Substitutions in a minibinder against arsenate reductase

The target is arsenate reductase: MEIWLNPACSKCRSAVDLLNEAGAEYTVRRYLEQPPTAAELREVLSRLGLEPWDITRTQEPEAAELGIGGWERTDATRERWIEALAERPRLIQRPIITADDGTALVGRSEEAVREAVARSGRDDR

The starting binder is: DIIEYLEEQLRIVRIRRKYINRIIKELAESGDESYREPFEILAEIYRILEYIEDDLEYALRKLRQ

Predicted starting complex, target first:
């Protein structure tokens, strides 16, 4: 299990608390310090079953600078969104948890974090 | 009580962050290069307020459990 987080983010801290309470084994990626590449973003979006605009924090100052909230959300624009996230990792919604079964979730609720734990195998705890 | 105090501080910080964000959006939409430094200063203040908001939210979540 891997978690992409910002340690200052309250949802990230809550997710880590839940993972620790569950006795989960996980690795941490501080994606602001080690930004994901476009390739890594394509893979994680596939595992999430989401589009790049679903994980873009459009309220960020950098989003206002790009005007990204007004971009079209289509197959033709998907790569433009992905490239924006790779270039400006502050736009990426956090935390993102990749479970051991290869699925990913946005870990902003207790339910999502518990689901990631369940998908990482209960009997190997 | 401490929970009520922290709830009021969270409300205030959210209002301040929204106000700063409105100004940030106005500067960004202008497209005027002379606003680059004010934009960067306000973006930093926005980020500081976001960290405070995150700390308050986390503290309240822990206290309410």

All structures and binding effects here are predictions rather than measurements, and they may be mistaken.

Problem 1. The starting design is the current lead. What happens when D55G and E57P are made together in its second helix?

Solution. Predicted affinity decreases sharply. In the current lead, binder Asp55 forms a salt bridge with target Arg13, and binder Glu57 hydrogen bonds to target Ser10. The variant cannot be placed on the target with confidence. Both polar side chains are gone, and glycine and proline both tend to destabilize helices, so the trial cannot separate lost contacts from a disturbed backbone, or one substitution from the other.

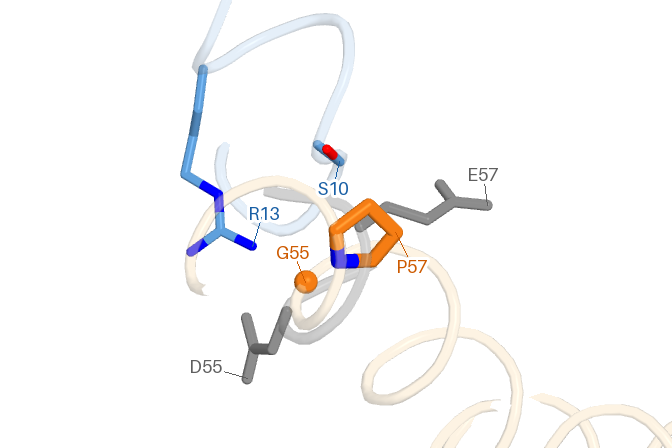
D55G and E57P with target Ser10 and Arg13, showing old side chains in gray, new ones in orange and target residues in blue. These views use one predicted model apiece and draw its polar contacts as dashes; only those that persist from model to model count as bonds in the text.

Problem 2. How does Y58K, also in the second helix, compare with the current lead?

Solution. The variant is a far poorer predicted binder. Binder Tyr58 lies against target Arg13 and Asp17 and hydrogen bonds to Asp17. With lysine, no reliable binding arrangement emerges. Lysine could in principle pair with Asp17, but it lacks the ring's broad surface and may bring a positive charge close to Arg13.

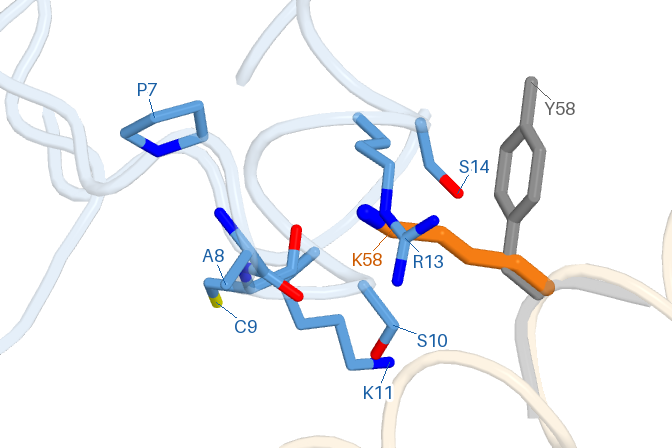
Y58K laid onto the earlier design's pose, with target residues including Ser10, Arg13 and Ser14.

Problem 3. What is the effect of D54Q, one turn earlier in the helix?

Solution. It is predicted to be strongly deleterious. Binder Asp54 nestles against target Cys9 and Ser10, hydrogen bonding to both the backbone and the side chain of Ser10. The glutamine variant has no dependable placement. Glutamine is uncharged and one carbon longer, and a plausible reading is that it overshoots these closely spaced partners.

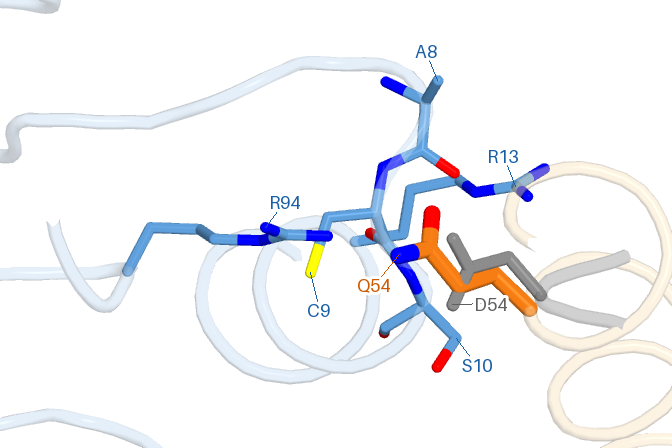
D54Q laid onto the earlier design's pose, with target Ala8, Cys9, Ser10, Arg13 and Arg94.

Problem 4. What does E50Q, in the middle of the second helix, do?

Solution. The substitution is predicted to be neutral. Binder Glu50 forms salt bridges with target Arg57 and Arg94 but also sits near the like charge of target Glu60. Gln50 gives up the bridges and hydrogen bonds to Glu60, while binder Asp54 gains a backbone hydrogen bond with target Arg13. The lost attraction may be offset by the new bonds and the relief of repulsion. The current lead keeps Glu50.

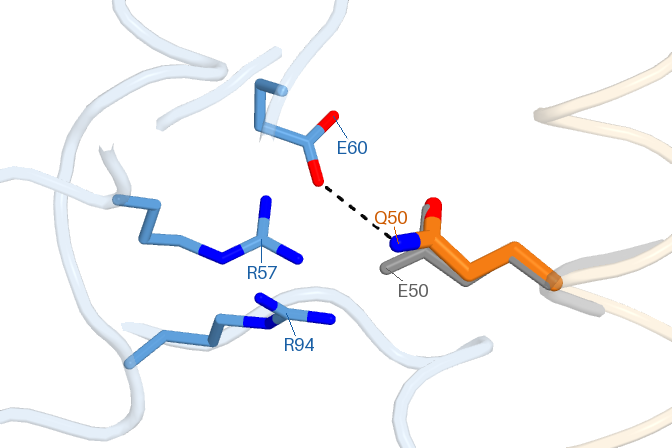
E50Q with target Arg57, Glu60 and Arg94.

Problem 5. How does the binder fare with A43V and Y58L together?

Solution. It is predicted to bind much more weakly. Binder Ala43 rests on target Pro61, and binder Tyr58 covers target Arg13 and Asp17. The variant's position on the target is uncertain. Valine might crowd Pro61, and leucine has neither a flat ring nor a hydroxyl for Asp17. Either substitution, or both, could be responsible.

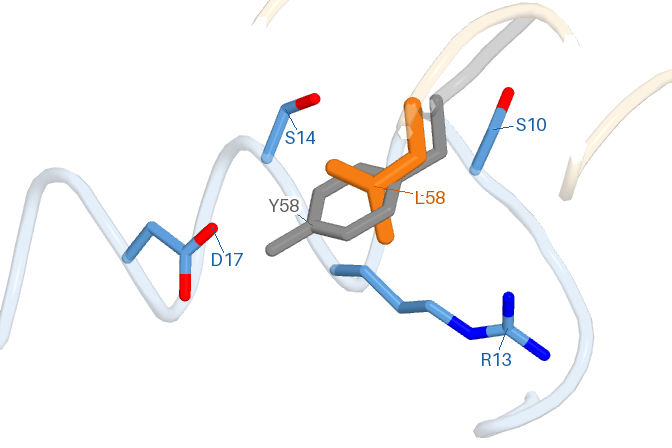
Y58L with target Ser10, Arg13, Ser14 and Asp17.

Problem 6. What follows from E50I?

Solution. Predicted affinity decreases, and no trustworthy model of the complex results. Like glutamine, isoleucine removes the charge that pairs with target Arg57 and Arg94, but it cannot hydrogen bond to target Glu60 in return. The comparison suggests that this charged patch needs a polar partner at binder position 50.

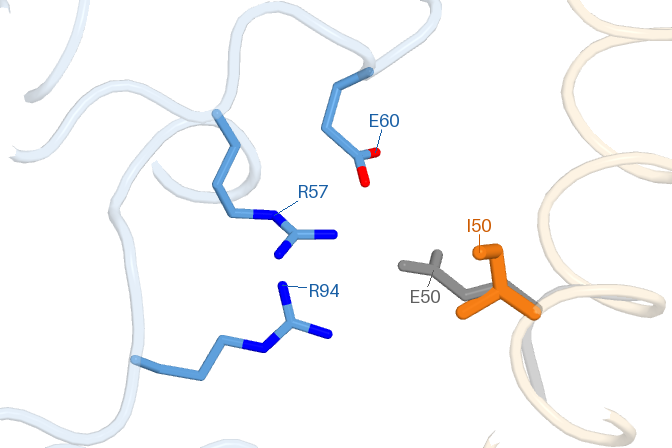
E50I with target Arg57, Glu60 and Arg94.

Problem 7. How do Y58D and R61Q, near the end of the second helix, perform together?

Solution. The pair is predicted to be deleterious. Binder Arg61 touches and hydrogen bonds to target Ser14, next to the contacts of binder Tyr58. The variant does not settle into a convincing position. Aspartate removes the ring and could repel target Asp17, while glutamine has less reach than arginine, but their shares of the loss are unknown.

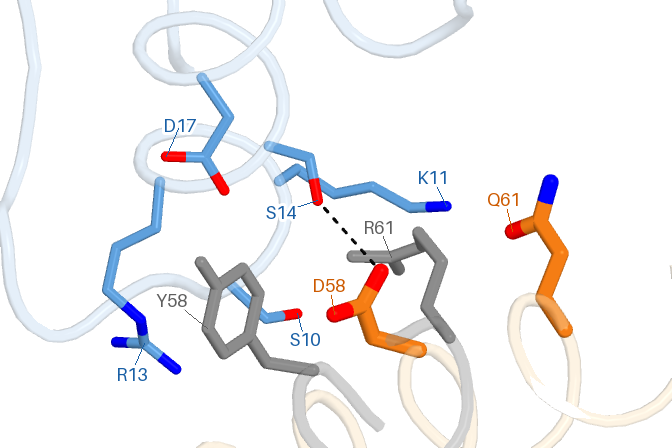
Y58D and R61Q with target Ser10, Lys11, Arg13, Ser14 and Asp17.

Problem 8. What is the effect of R61W?

Solution. The variant is predicted to bind much more tightly. Binder Arg61 contacted only target Ser14. Trp61 lies across target Ser14, Asp17 and Leu18 and hydrogen bonds to target Glu110, and binder Tyr58 also comes to rest against target Ser10. The indole ring seems to suit this site because it offers both a broad nonpolar face and an NH donor. This variant becomes the current lead.

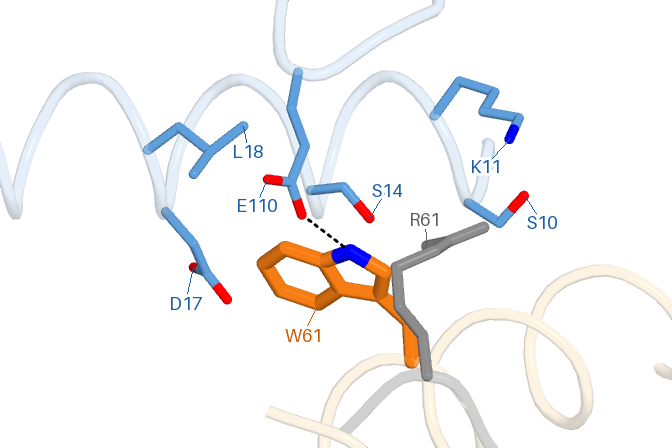
R61W with target residues including Ser14, Asp17, Leu18 and Glu110.

Problem 9. With Trp61 in the binder, what does E57K do?

Solution. The design is predicted to bind worse. Binder Glu57 hydrogen bonds to target Ser10, whereas Lys57 only leans against it. The lost bond is a likely cause, and the reversed charge may also be unwelcome near target Lys11 and Arg13.

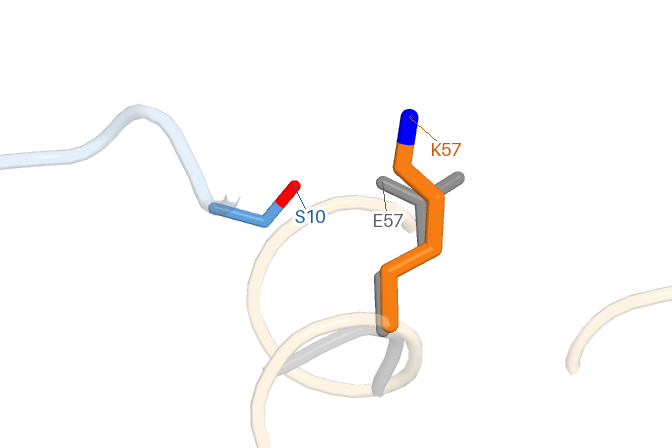
E57K with target Ser10.

Problem 10. How does N21Q, in the first helix, change matters?

Solution. Predicted affinity increases. Binder Asn21 hydrogen bonds to target Gln59, while the longer Gln21 packs against it. Binder Lys25 also loses its hydrogen bond to Gln59, so the contacts do not readily explain the gain. Glutamine's greater preference for helices may contribute. N21Q joins R61W in the current lead.

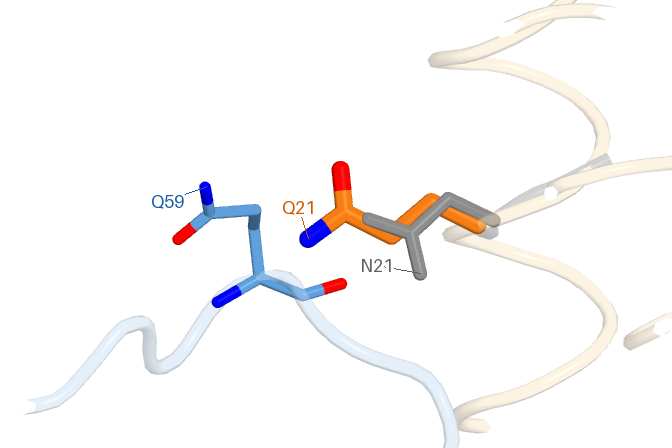
N21Q with target Gln59.

Problem 11. What happens when D54N and D55N are combined?

Solution. Predicted affinity is essentially unchanged. Binder Asn54 keeps both hydrogen bonds to target Ser10 and the packing on Cys9 and Ser10, losing only a contact with target Ala8. Binder Asn55 replaces the salt bridge to target Arg13 with a hydrogen bond. Asparagine is nearly the same shape as aspartate, which probably lets it reach the same partners. Neither substitution is carried forward.

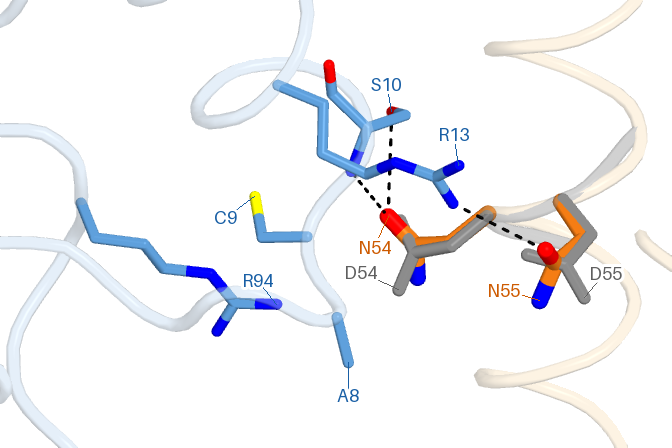
D54N and D55N with target Ala8, Cys9, Ser10, Arg13 and Arg94.

Problem 12. What does D54N do alone?

Solution. It is predicted to be neutral. Binder Asn54 again loses touch with target Ala8 but preserves the contacts with Cys9 and Ser10. Set beside the large predicted loss with D54Q, this suggests that length matters more than charge here. Asp54 stays in the current lead.

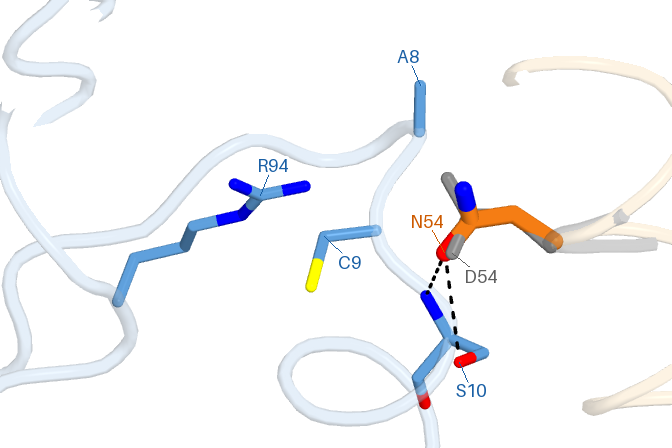
D54N with target Ala8, Cys9, Ser10 and Arg94.

Problem 13. What does D55N do alone?

Solution. The variant is predicted to bind about as well as the current lead, which is retained. A hydrogen bond from binder Asn55 to target Arg13 apparently serves as well as the salt bridge. With both single substitutions neutral, the earlier combined result does not look like a gain cancelling a loss.

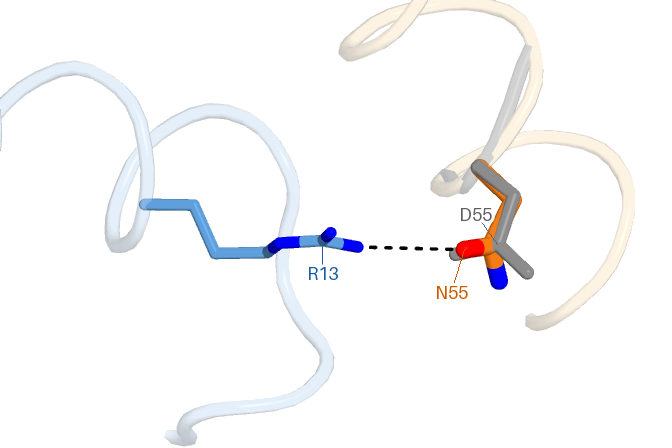
D55N with target Arg13.

Problem 14. How do F39S and Y58H, far apart on the second helix, fare together?

Solution. The result is a much poorer predicted binder. Binder Phe39 packs against target Pro61 and Glu65, whereas the small Ser39 makes no lasting contact. Binder His58 still touches target Arg13 and hydrogen bonds to target Asp17, but no longer packs on Asp17. Binder Lys62 also loses its salt bridge to Asp17. Contact thins at both ends of the interface, and this trial alone cannot divide the cost.

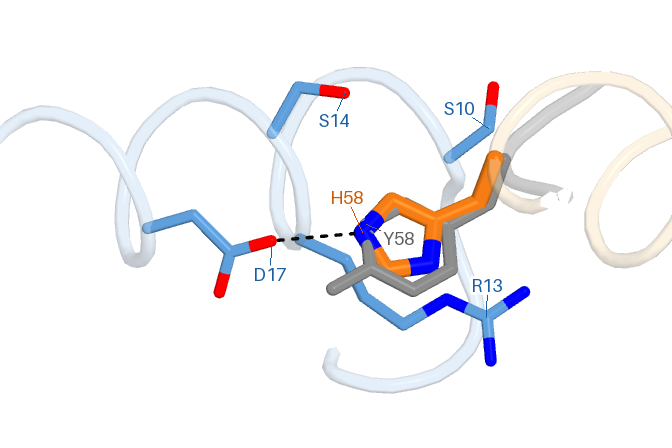
Y58H with target Ser10, Arg13, Ser14 and Asp17.

Problem 15. What does E50I do now that the binder carries Gln21 and Trp61?

Solution. Once again it is predicted to be deleterious. Binder Ile50 has no persistent contact to replace the salt bridges with target Arg57 and Arg94. Binder Tyr46 gains packing on target Glu60 but loses its hydrogen bond to the backbone of target Gln59, and binder Gln21 loses contact with Gln59 too. A nonpolar residue here appears to unsettle the neighboring contacts as well.

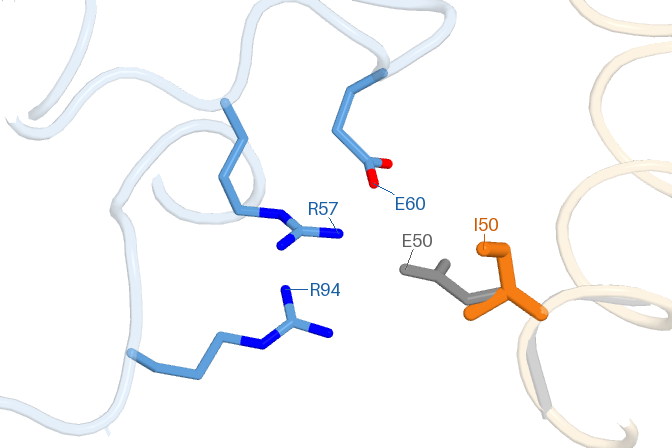
E50I with target Arg57, Glu60 and Arg94.

Problem 16. What is the effect of Y58H by itself?

Solution. The variant is predicted to bind more weakly. Binder His58 keeps the contact with target Arg13 and the hydrogen bond to target Asp17, but its smaller ring no longer packs on Asp17. A new backbone hydrogen bond between binder Asp54 and Arg13 evidently does not compensate. The predicted loss is smaller than with F39S included, implying that binder Phe39 makes its own contribution.

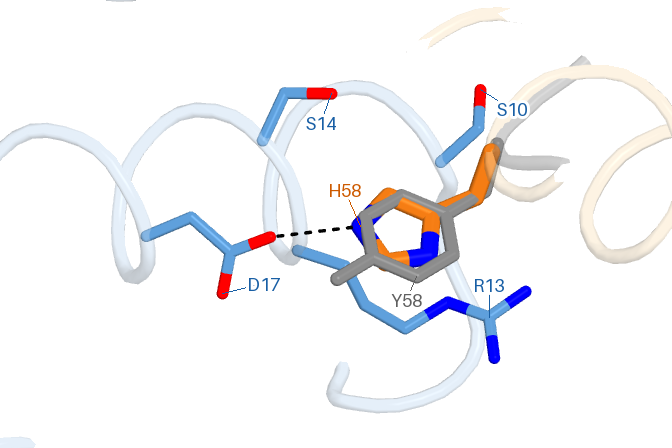
Y58H with target Ser10, Arg13, Ser14 and Asp17.

Problem 17. What comes of Y46W and R64K, at the middle and end of the second helix?

Solution. The variant is a better predicted binder. Binder Tyr46 touched target Pro61 and hydrogen bonded to the backbone of target Gln59. Trp46 gives up that bond and spreads over Gln59, Glu60 and Pro61, although binder Arg47 now lies near the like charge of target Arg57. Neither arginine nor lysine at binder position 64 makes stable contact. The wider packing is a plausible explanation, but no trial separates the two substitutions. Both enter the current lead.

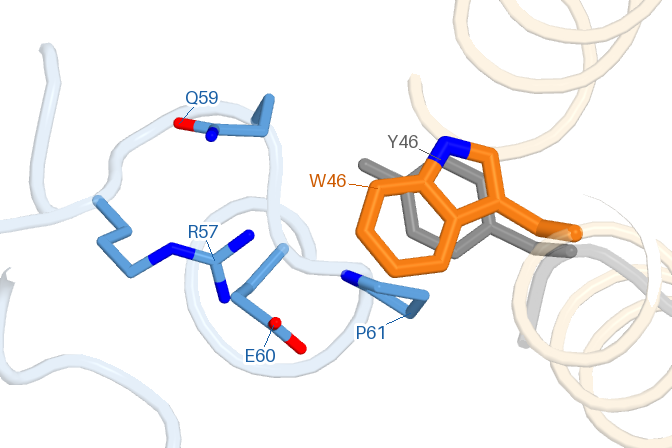
Y46W with target Arg57, Gln59, Glu60 and Pro61.

Problem 18. How does D54N behave in this background?

Solution. Predicted affinity stays about the same. As before, binder Asn54 loses the contact with target Ala8 while holding on to Cys9 and both hydrogen bonds with Ser10, so the charge again seems dispensable. The current lead keeps Asp54.

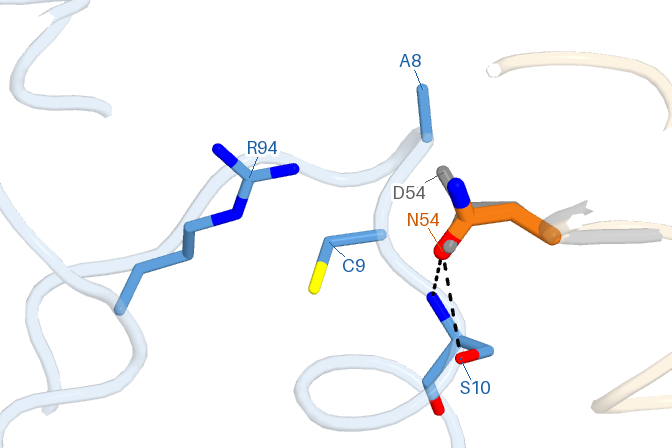
D54N with target Ala8, Cys9, Ser10 and Arg94.

The best design overall carries N21Q, Y46W, R61W and R64K. It is predicted to bind far more tightly than the starting design, and its interface is modelled with confidence.

Its sequence is: DIIEYLEEQLRIVRIRRKYIQRIIKELAESGDESYREPFEILAEIWRILEYIEDDLEYALWKLKQ

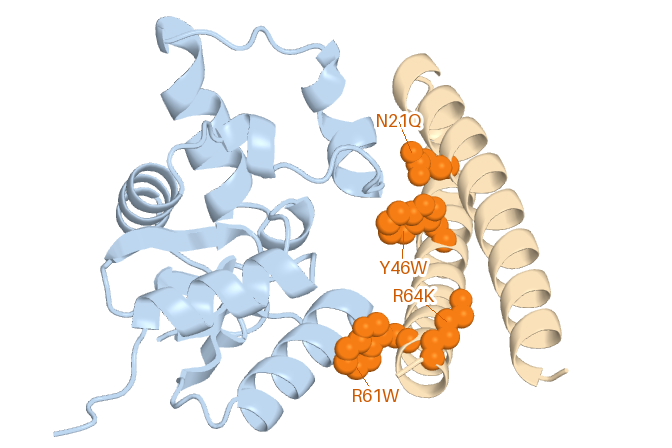
The final complex, with the target in pale blue, the binder in pale orange and the side chains that differ from the start as orange spheres.

Against this target, the predictions favor large aromatic side chains at both ends of the interface. At one end, binder Trp61 covers target Ser14, Asp17 and Leu18 and bonds to Glu110, and binder Tyr58 spans target Arg13 and Asp17. At the other, binder Phe39 and Trp46 gather around target Pro61 together with binder Ile24 and Ala43, though Trp46 was only tried alongside R64K. Nearby, glutamine is preferred to asparagine at binder position 21, against target Gln59.

Between these patches, the predictions favor polar side chains of suitable length, often regardless of charge. Aspartate or asparagine serves at binder position 54, against target Cys9 and Ser10, and at position 55, against target Arg13. Glutamate or glutamine serves at binder position 50, among target Arg57, Glu60 and Arg94, and glutamate at position 57 supplies a hydrogen bond to target Ser10.

The predictions argue against replacing binder Tyr58, shrinking Phe39 to serine, lengthening position 54 to glutamine, or placing isoleucine at 50 or lysine at 57. They also disfavor glycine at 55 combined with proline at 57, in the helix that carries most of the interface.